Biochemist: The target is a Rieske domain-containing protein from Candidatus Curtissbacteria, and the design is a 64-residue minibinder.

Target sequence: MPRVKVAFFNEIAEGGLKKVEAGGEPIALYKLGGQIYATSNTCTHEGCIIDENHQMHNDVVECTCHGSQFDIKTGAVILPPAIEPLKTYKTEVVGEEIYVEV

Starting binder: MSFEEYKAEFWRLARRVPPSAPKRERNRFHQRLMIRFWNALLRQEGGELTEEARALLKEAAALI

Computed backbone of the complex, before any changes:
Amino acid sequence: MPRVKVAFFNEIAEGGLKKVEAGGEPIALYKLGGQIYATSNTCTHEGCIIDENHQMHNDVVECTCHGSQFDIKTGAVILPPAIEPLKTYKTEVVGEEIYVEV
Amino acid sequence: MSFEEYKAEFWRLARRVPPSAPKRERNRFHQRLMIRFWNALLRQEGGELTEEARALLKEAAALI
């Protein structure tokens, strides 16, 4: 699958989230413990935009629209009302650049 | 408890929240109820939700 450069590693704060786009898909990138994770930026409950409506709890992203929580590594639902996981994407850091496979 | 008994109990409890309560309070009540039933259904179904359980939770999610 093609990979797309989406950001520089250092433009995401530790414990933070950055929205990027790759292949026409809105993607949230997370930095935790020096690692980069990626999920869809669209909550599976009612399509709320996660980077604009979120709170981070270590490896869990909360969508603050209705309080759904997801594991940022697997996309798994931690707390409802979402019941479907977030799509996740493979990431790679090469030098100072972050790539996402779409 | 059978799935139909869980389903009936879920809706009985969900209807207890007054419609006049603030939306944030109603949503938190329904979310807590979903968490309770999600966990109970997982335990009863061996760690994976059945299609019926998922359908109930999907209906419940629409309250929020």

Where do they meet?

Structural biologist: Mostly on target loops, around His45, His66 and the stretch from Val77 to Glu84. The structures are computed, so every effect on binding is a prediction rather than a measurement.

From the binder's second helix, Gln31 hydrogen-bonds to the target backbone, while Met34, Ile35 and Trp38 cover a nonpolar patch around target Pro80. The third helix supplies Arg54, Lys58 and Ala61, and the terminal Ile64 rests against target His45, His66 and Pro81.

Biochemist: What does mutating binder tryptophan 38 to methionine do?

Structural biologist: The mutant scores above the start and becomes the parent sequence. Tryptophan touches target Val77, Pro80 and Ile83; methionine keeps only Pro80. However, binder Lys58 gains a salt bridge to target Glu84, which may outweigh the lost packing.

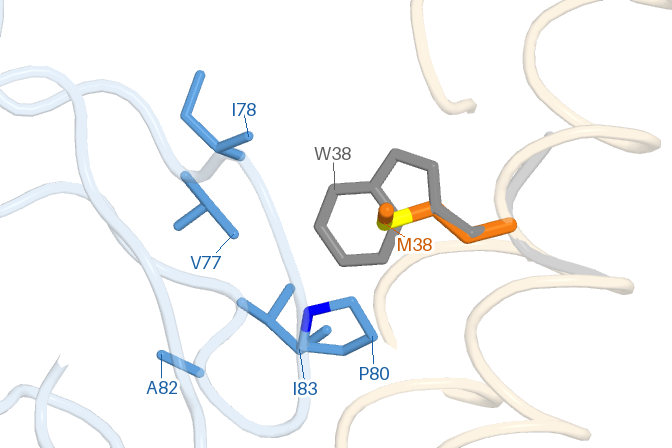
Tryptophan 38 to methionine, old side chain gray and new orange, with target Val77, Ile78, Pro80, Ala82 and Ile83 in blue. Each close-up shows one of several predicted models, with close polar atoms joined by dashes; the text follows the consensus of the predictions, so the two can differ.

Biochemist: And asparagine 39 to arginine?

Structural biologist: It ranks far lower, and the binder cannot be placed reliably. Asn39 has no lasting target contact, so the contacts don't explain this.

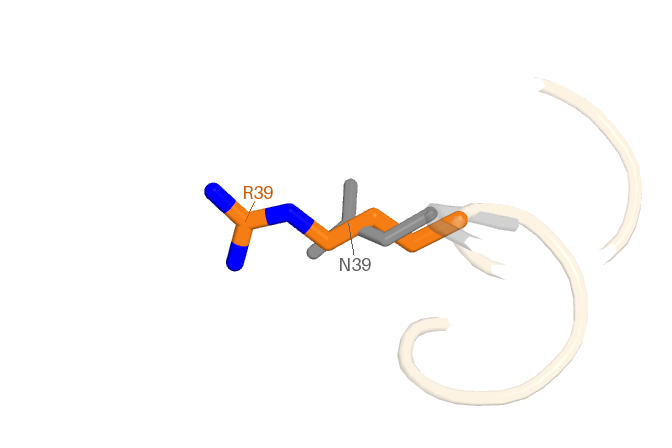
Asparagine 39 to arginine, overlaid on the parent's pose.

Biochemist: What about arginine 54 to glutamate with isoleucine 64 to methionine?

Structural biologist: The predicted effect is strongly negative, with no dependable pose. Arg54 only grazes target Ile83 and Glu84 in this parent, but glutamate could repel Glu84. Flexible methionine may also fit the target histidines less snugly.

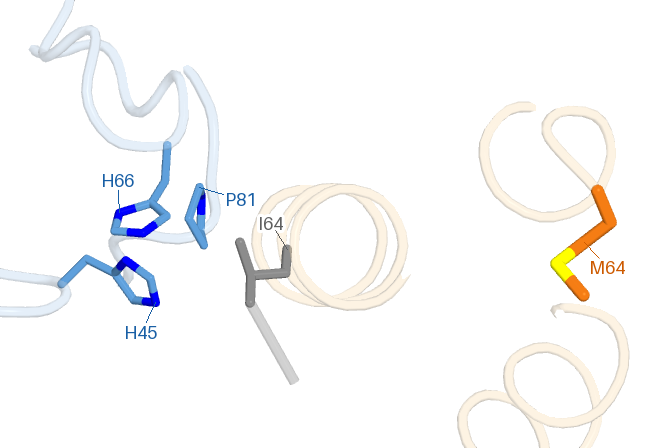
Isoleucine 64 to methionine, overlaid on the parent's pose beside target His45, His66 and Pro81.

Biochemist: Leucine 57 to tryptophan?

Structural biologist: That scores far below the parent sequence. Leu57 lies against target Ile83, where a bulky indole may not fit, though the mutant's placement is uncertain.

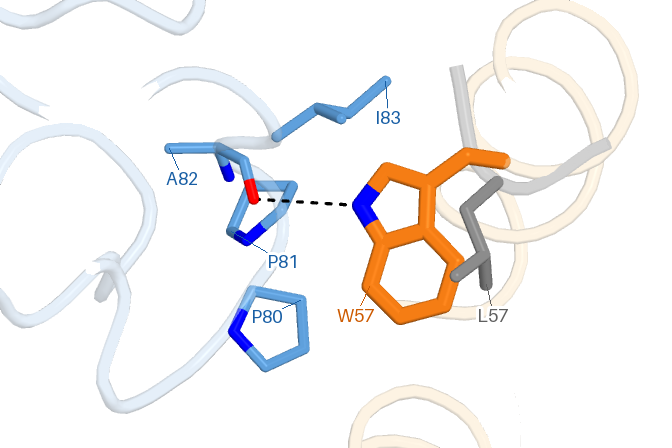
Leucine 57 to tryptophan, with target Pro80 through Ile83.

Biochemist: How about methionine 38 to tryptophan, asparagine 39 to arginine and glutamate 45 to glycine?

Structural biologist: This mutant ranks higher, and all three mutations carry forward. Trp38 extends the packing from target Pro80 to Val77 and Ile78, Arg39 brushes target Leu79, and binder position 45 makes no steady contact either way. Binder Gln31 picks up target Pro81, while Lys58 loses its salt bridge. No single mutation can take the credit, but the earlier penalty for Arg39 seems to depend on context.

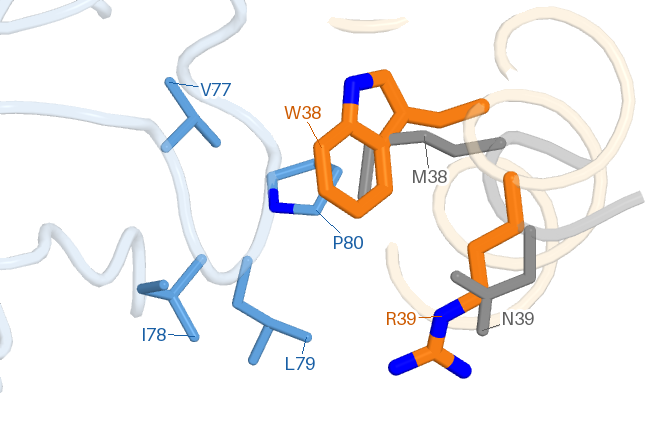
Methionine 38 to tryptophan and asparagine 39 to arginine, with target Val77 through Pro80.

Biochemist: Methionine 34 to phenylalanine, arginine 54 to methionine and isoleucine 64 to glutamine?

Structural biologist: Together they score far below the parent sequence, leaving the pose unresolved. Methionine cannot keep Arg54's salt bridge to target Glu84. Phenylalanine may crowd the target prolines that Met34 covers, and glutamine makes a packing residue polar.

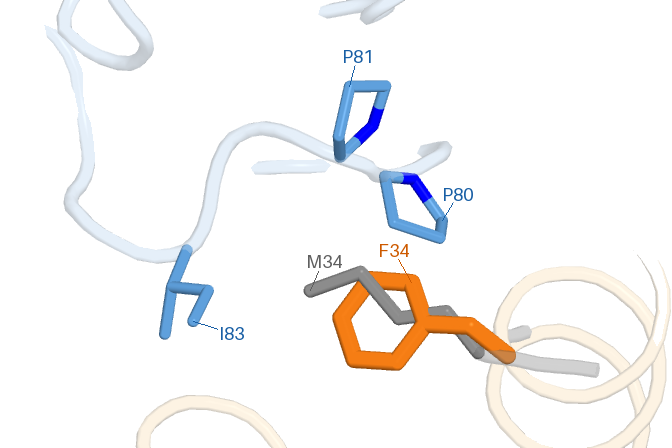
Methionine 34 to phenylalanine, with target Pro80, Pro81 and Ile83.

Biochemist: What happens with arginine 39 to leucine, alanine 61 to arginine and isoleucine 64 to phenylalanine?

Structural biologist: The predicted effect is negative. Arg61 lies against target His45, Pro81 and Ile83 but lacks Ala61's backbone hydrogen bond to His45. Phe64 keeps target Pro81 and loses both histidines, while binder positions 35 and 39 lose touch with target Leu79. Gains elsewhere, including a hydrogen bond from binder Asn27 to target His66's backbone, apparently don't compensate.

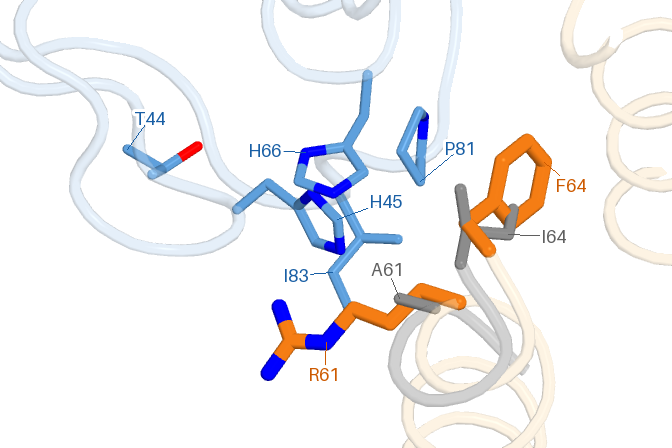
Alanine 61 to arginine and isoleucine 64 to phenylalanine, with target His45, His66, Pro81 and Ile83.

Biochemist: Isoleucine 35 to leucine, arginine 39 to lysine and arginine 54 to asparagine?

Structural biologist: The mutant ranks much lower and has no trustworthy pose. Short, neutral asparagine cannot form the salt bridge to target Glu84. The other mutations look conservative, but leucine's different branching could disturb the fit Ile35 has against target Leu79 and Pro80.

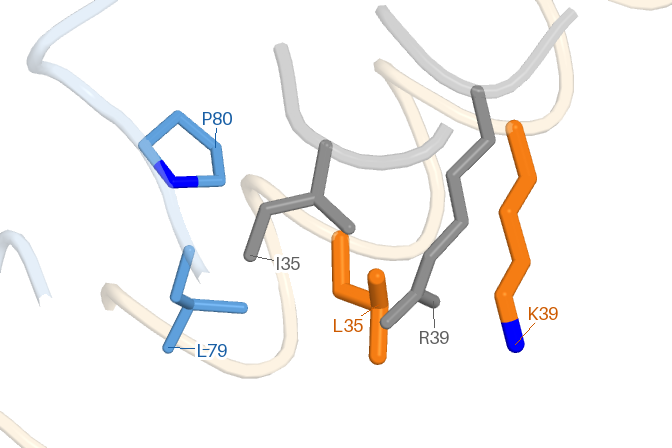
Isoleucine 35 to leucine and arginine 39 to lysine, with target Leu79 and Pro80.

Biochemist: And valine 17 to methionine with methionine 34 to valine?

Structural biologist: The predicted effect is positive, making this the parent sequence. Val34 keeps target Pro80 and gives up Pro81, while binder Lys58 regains its salt bridge to target Glu84. A smaller side chain may let the helices settle better. Loop position 17 has no steady target contact before or after, but could contribute indirectly.

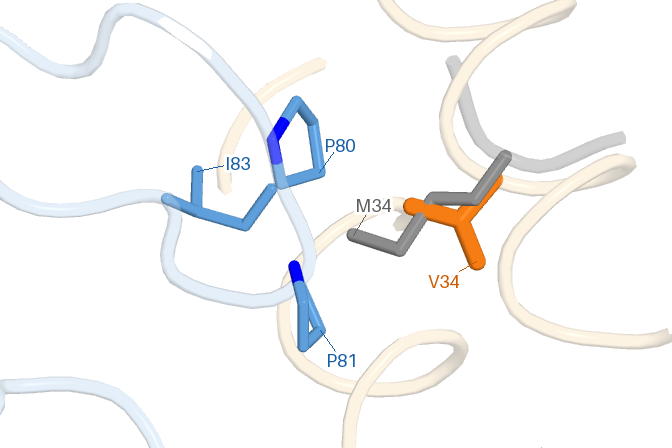
Methionine 34 to valine, with target Pro80, Pro81 and Ile83.

Biochemist: Isoleucine 64 to proline?

Structural biologist: It scores far below the parent sequence, with no reliable placement. Proline constrains the backbone and probably cannot span target His45, His66 and Pro81 as isoleucine does.

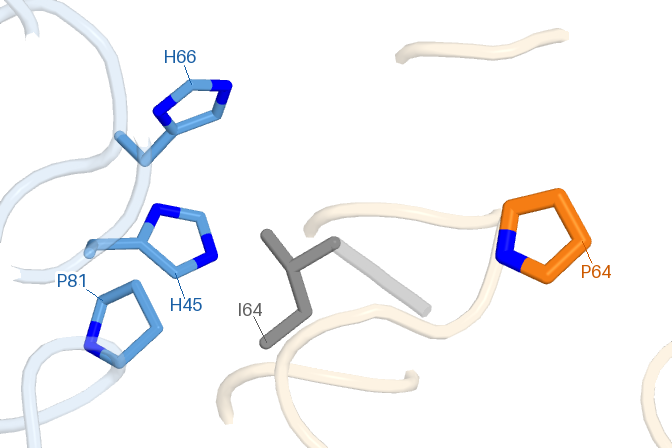
Isoleucine 64 to proline, overlaid on the parent's pose beside target His45, His66 and Pro81.

Biochemist: Suppose glutamine 31, leucine 57 and isoleucine 64 all go to histidine?

Structural biologist: That ranks far lower, and the pose is uncertain. In the parent, Gln31 hydrogen-bonds to the backbone of target His66 and Pro80, a geometry histidine may not reproduce. The other two mutations put polar rings where aliphatic side chains pack.

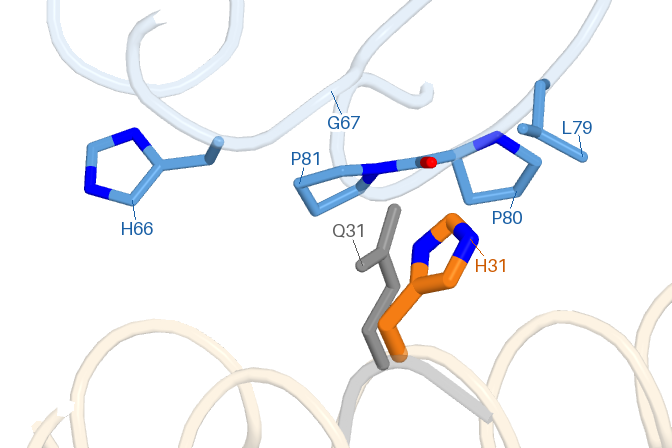
Glutamine 31 to histidine, overlaid on the parent's pose beside target His66, Gly67 and Leu79 through Pro81.

Biochemist: Glutamine 31 to tyrosine, leucine 57 to phenylalanine and lysine 58 to arginine?

Structural biologist: The predicted effect is large and negative, and no convincing pose emerges. Arginine preserves the charge beside target Glu84, so I suspect the lost Gln31 amide or crowding at target Ile83, though the effects aren't separable.

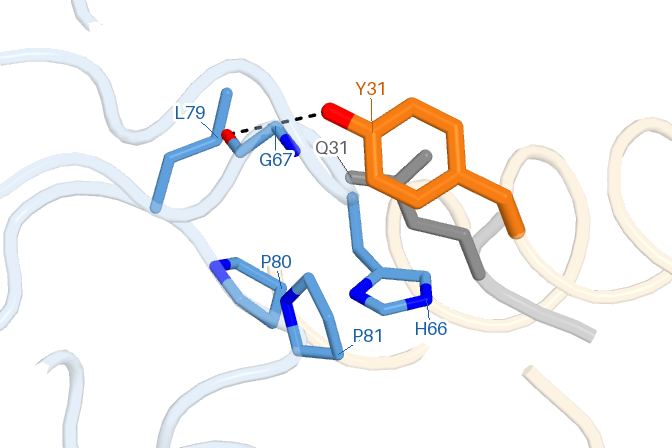
Glutamine 31 to tyrosine, with target His66, Gly67 and Leu79 through Pro81.

Biochemist: What of valine 34 to methionine, isoleucine 35 to phenylalanine and lysine 58 to glutamate?

Structural biologist: This mutant scores far below the parent sequence. Met34 regains target Pro81, and Phe35 keeps target Leu79 and Pro80. But Glu58 loses the salt bridge to target Glu84 and scarcely reaches Ile83, so charge repulsion is a plausible cause. Binder Gln31 also shifts a hydrogen bond from target His66 to Gly67, and binder Ile64 loses target His45.

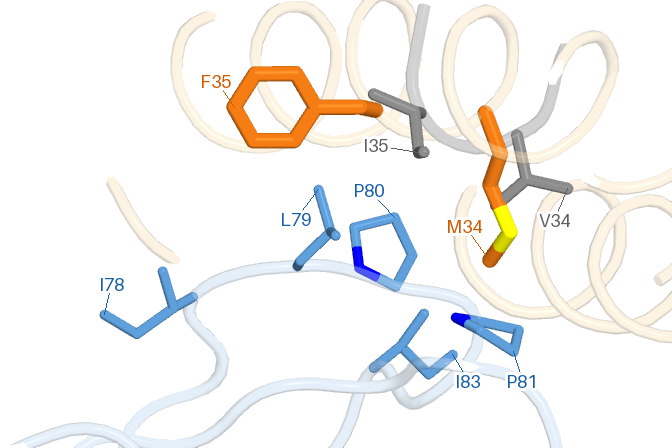
Isoleucine 35 to phenylalanine and valine 34 to methionine, with target Ile78 through Pro81 and Ile83.

Biochemist: Glutamine 31 to methionine, arginine 54 to valine and leucine 57 to valine?

Structural biologist: It ranks much lower, without a clear pose. The side chains lose Gln31's hydrogen-bonding amide and Arg54's charge. Valine may also fall short of target Ile83, and it generally suits helices less well than leucine.

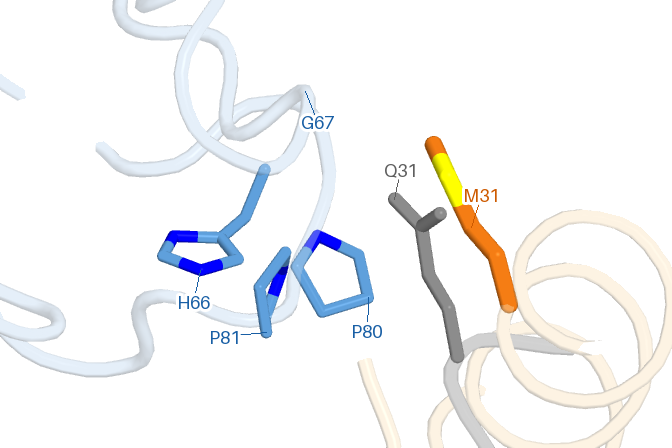
Glutamine 31 to methionine, with target His66, Gly67, Pro80 and Pro81.

Biochemist: And glutamine 31 to tyrosine, arginine 54 to leucine and alanine 61 to tryptophan?

Structural biologist: The predicted effect is strongly negative, and the binder sits differently. Tyr31 meets target Ile83 instead of bonding to the backbone, and Leu54 leaves target Glu84 to skim Leu79. Trp61 moves from target His45 and Pro81 to Val77, Pro80 and Ile83, hydrogen-bonding to Val77's backbone. Perhaps the original arrangement cannot accommodate the rings.

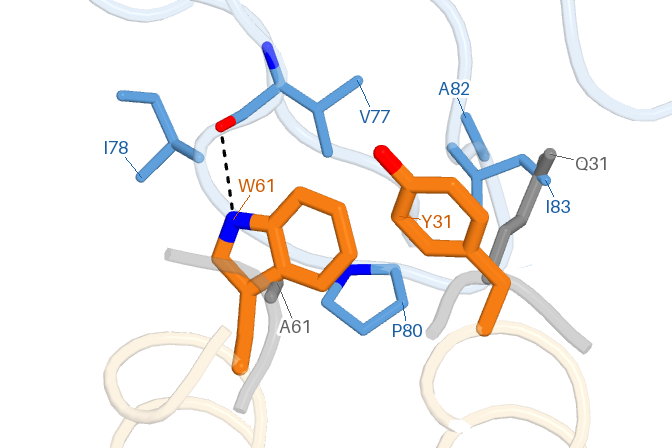
Alanine 61 to tryptophan and glutamine 31 to tyrosine, with the parent overlaid on the new pose near target Val77, Pro80 and Ile83.

Biochemist: Arginine 39 to asparagine with alanine 40 to glutamate?

Structural biologist: The pair scores far below the parent sequence, and its placement is doubtful. Contacts explain little: Arg39 only brushes target Leu79, and Ala40 has no steady partner on the target. The shift toward negative charge might matter against this acidic protein.

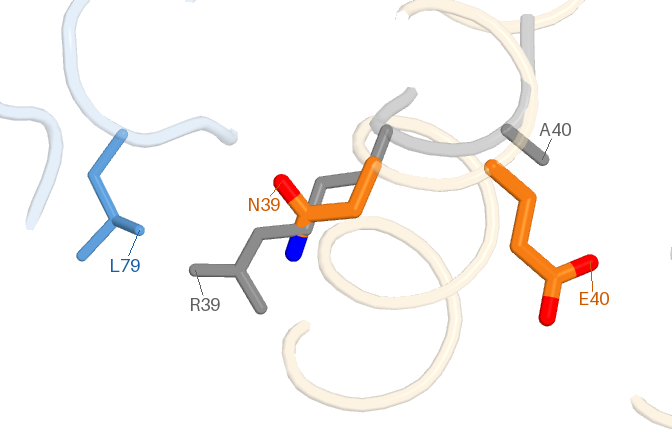
Arginine 39 to asparagine and alanine 40 to glutamate, with target Leu79.

Biochemist: Asparagine 27 to isoleucine, leucine 57 to phenylalanine and alanine 61 to glutamate?

Structural biologist: That mutant ranks far lower and lacks a credible pose. Asn27 hardly reaches target His66, so likelier causes are extra bulk against target Ile83 or a charge where Ala61 nestles against target Pro81.

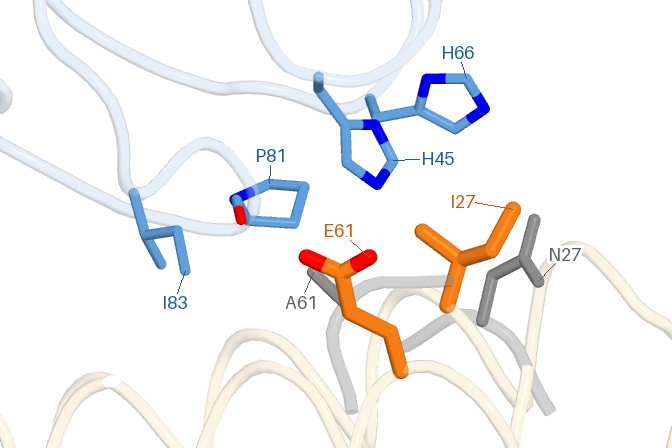
Alanine 61 to glutamate and asparagine 27 to isoleucine, with target His45, His66, Pro81 and Ile83.

Biochemist: Leucine 56 to phenylalanine?

Structural biologist: It scores above the parent sequence and is kept. Neither residue at this third-helix position steadily contacts the target, so the interface offers no explanation. Better packing within the binder is one possibility.

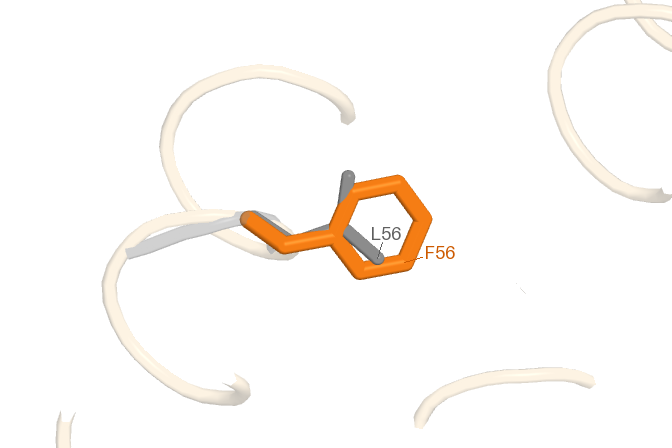
Leucine 56 to phenylalanine in the binder.

Biochemist: Which design ranks highest overall?

Structural biologist: That mutant, which scores far above the start and has a confidently predicted interface. It differs from the start by Met17, Val34, Arg39, Gly45 and Phe56.

Its sequence is: MSFEEYKAEFWRLARRMPPSAPKRERNRFHQRLVIRFWRALLRQGGGELTEEARAFLKEAAALI

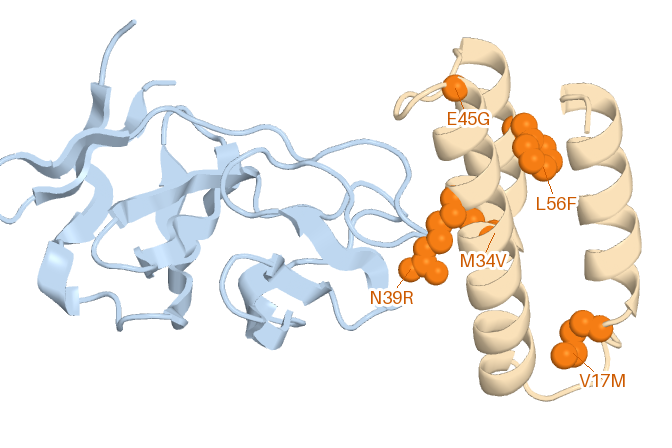
The final complex, target pale blue and binder pale orange, with side chains that differ from the start as orange spheres.

Biochemist: So what does this target want from a binder?

Structural biologist: The predictions favor nonpolar side chains fitted to its proline-rich loop: Val34, Ile35 and Trp38 around target Pro80, and Leu57 against target Ile83. Methionine also serves at 38 in one background. Around that patch, they favor Gln31's amide for the target backbone, positive Arg54 and Lys58 for target Glu84, a small Ala61 whose backbone reaches target His45, and aliphatic Ile64 against both target histidines.

They disfavor tryptophan at binder position 57 and proline at 64. Less certainly, because those mutations come in groups, they argue against replacing Gln31, enlarging Ala61, or removing the positive charge at 54 or 58.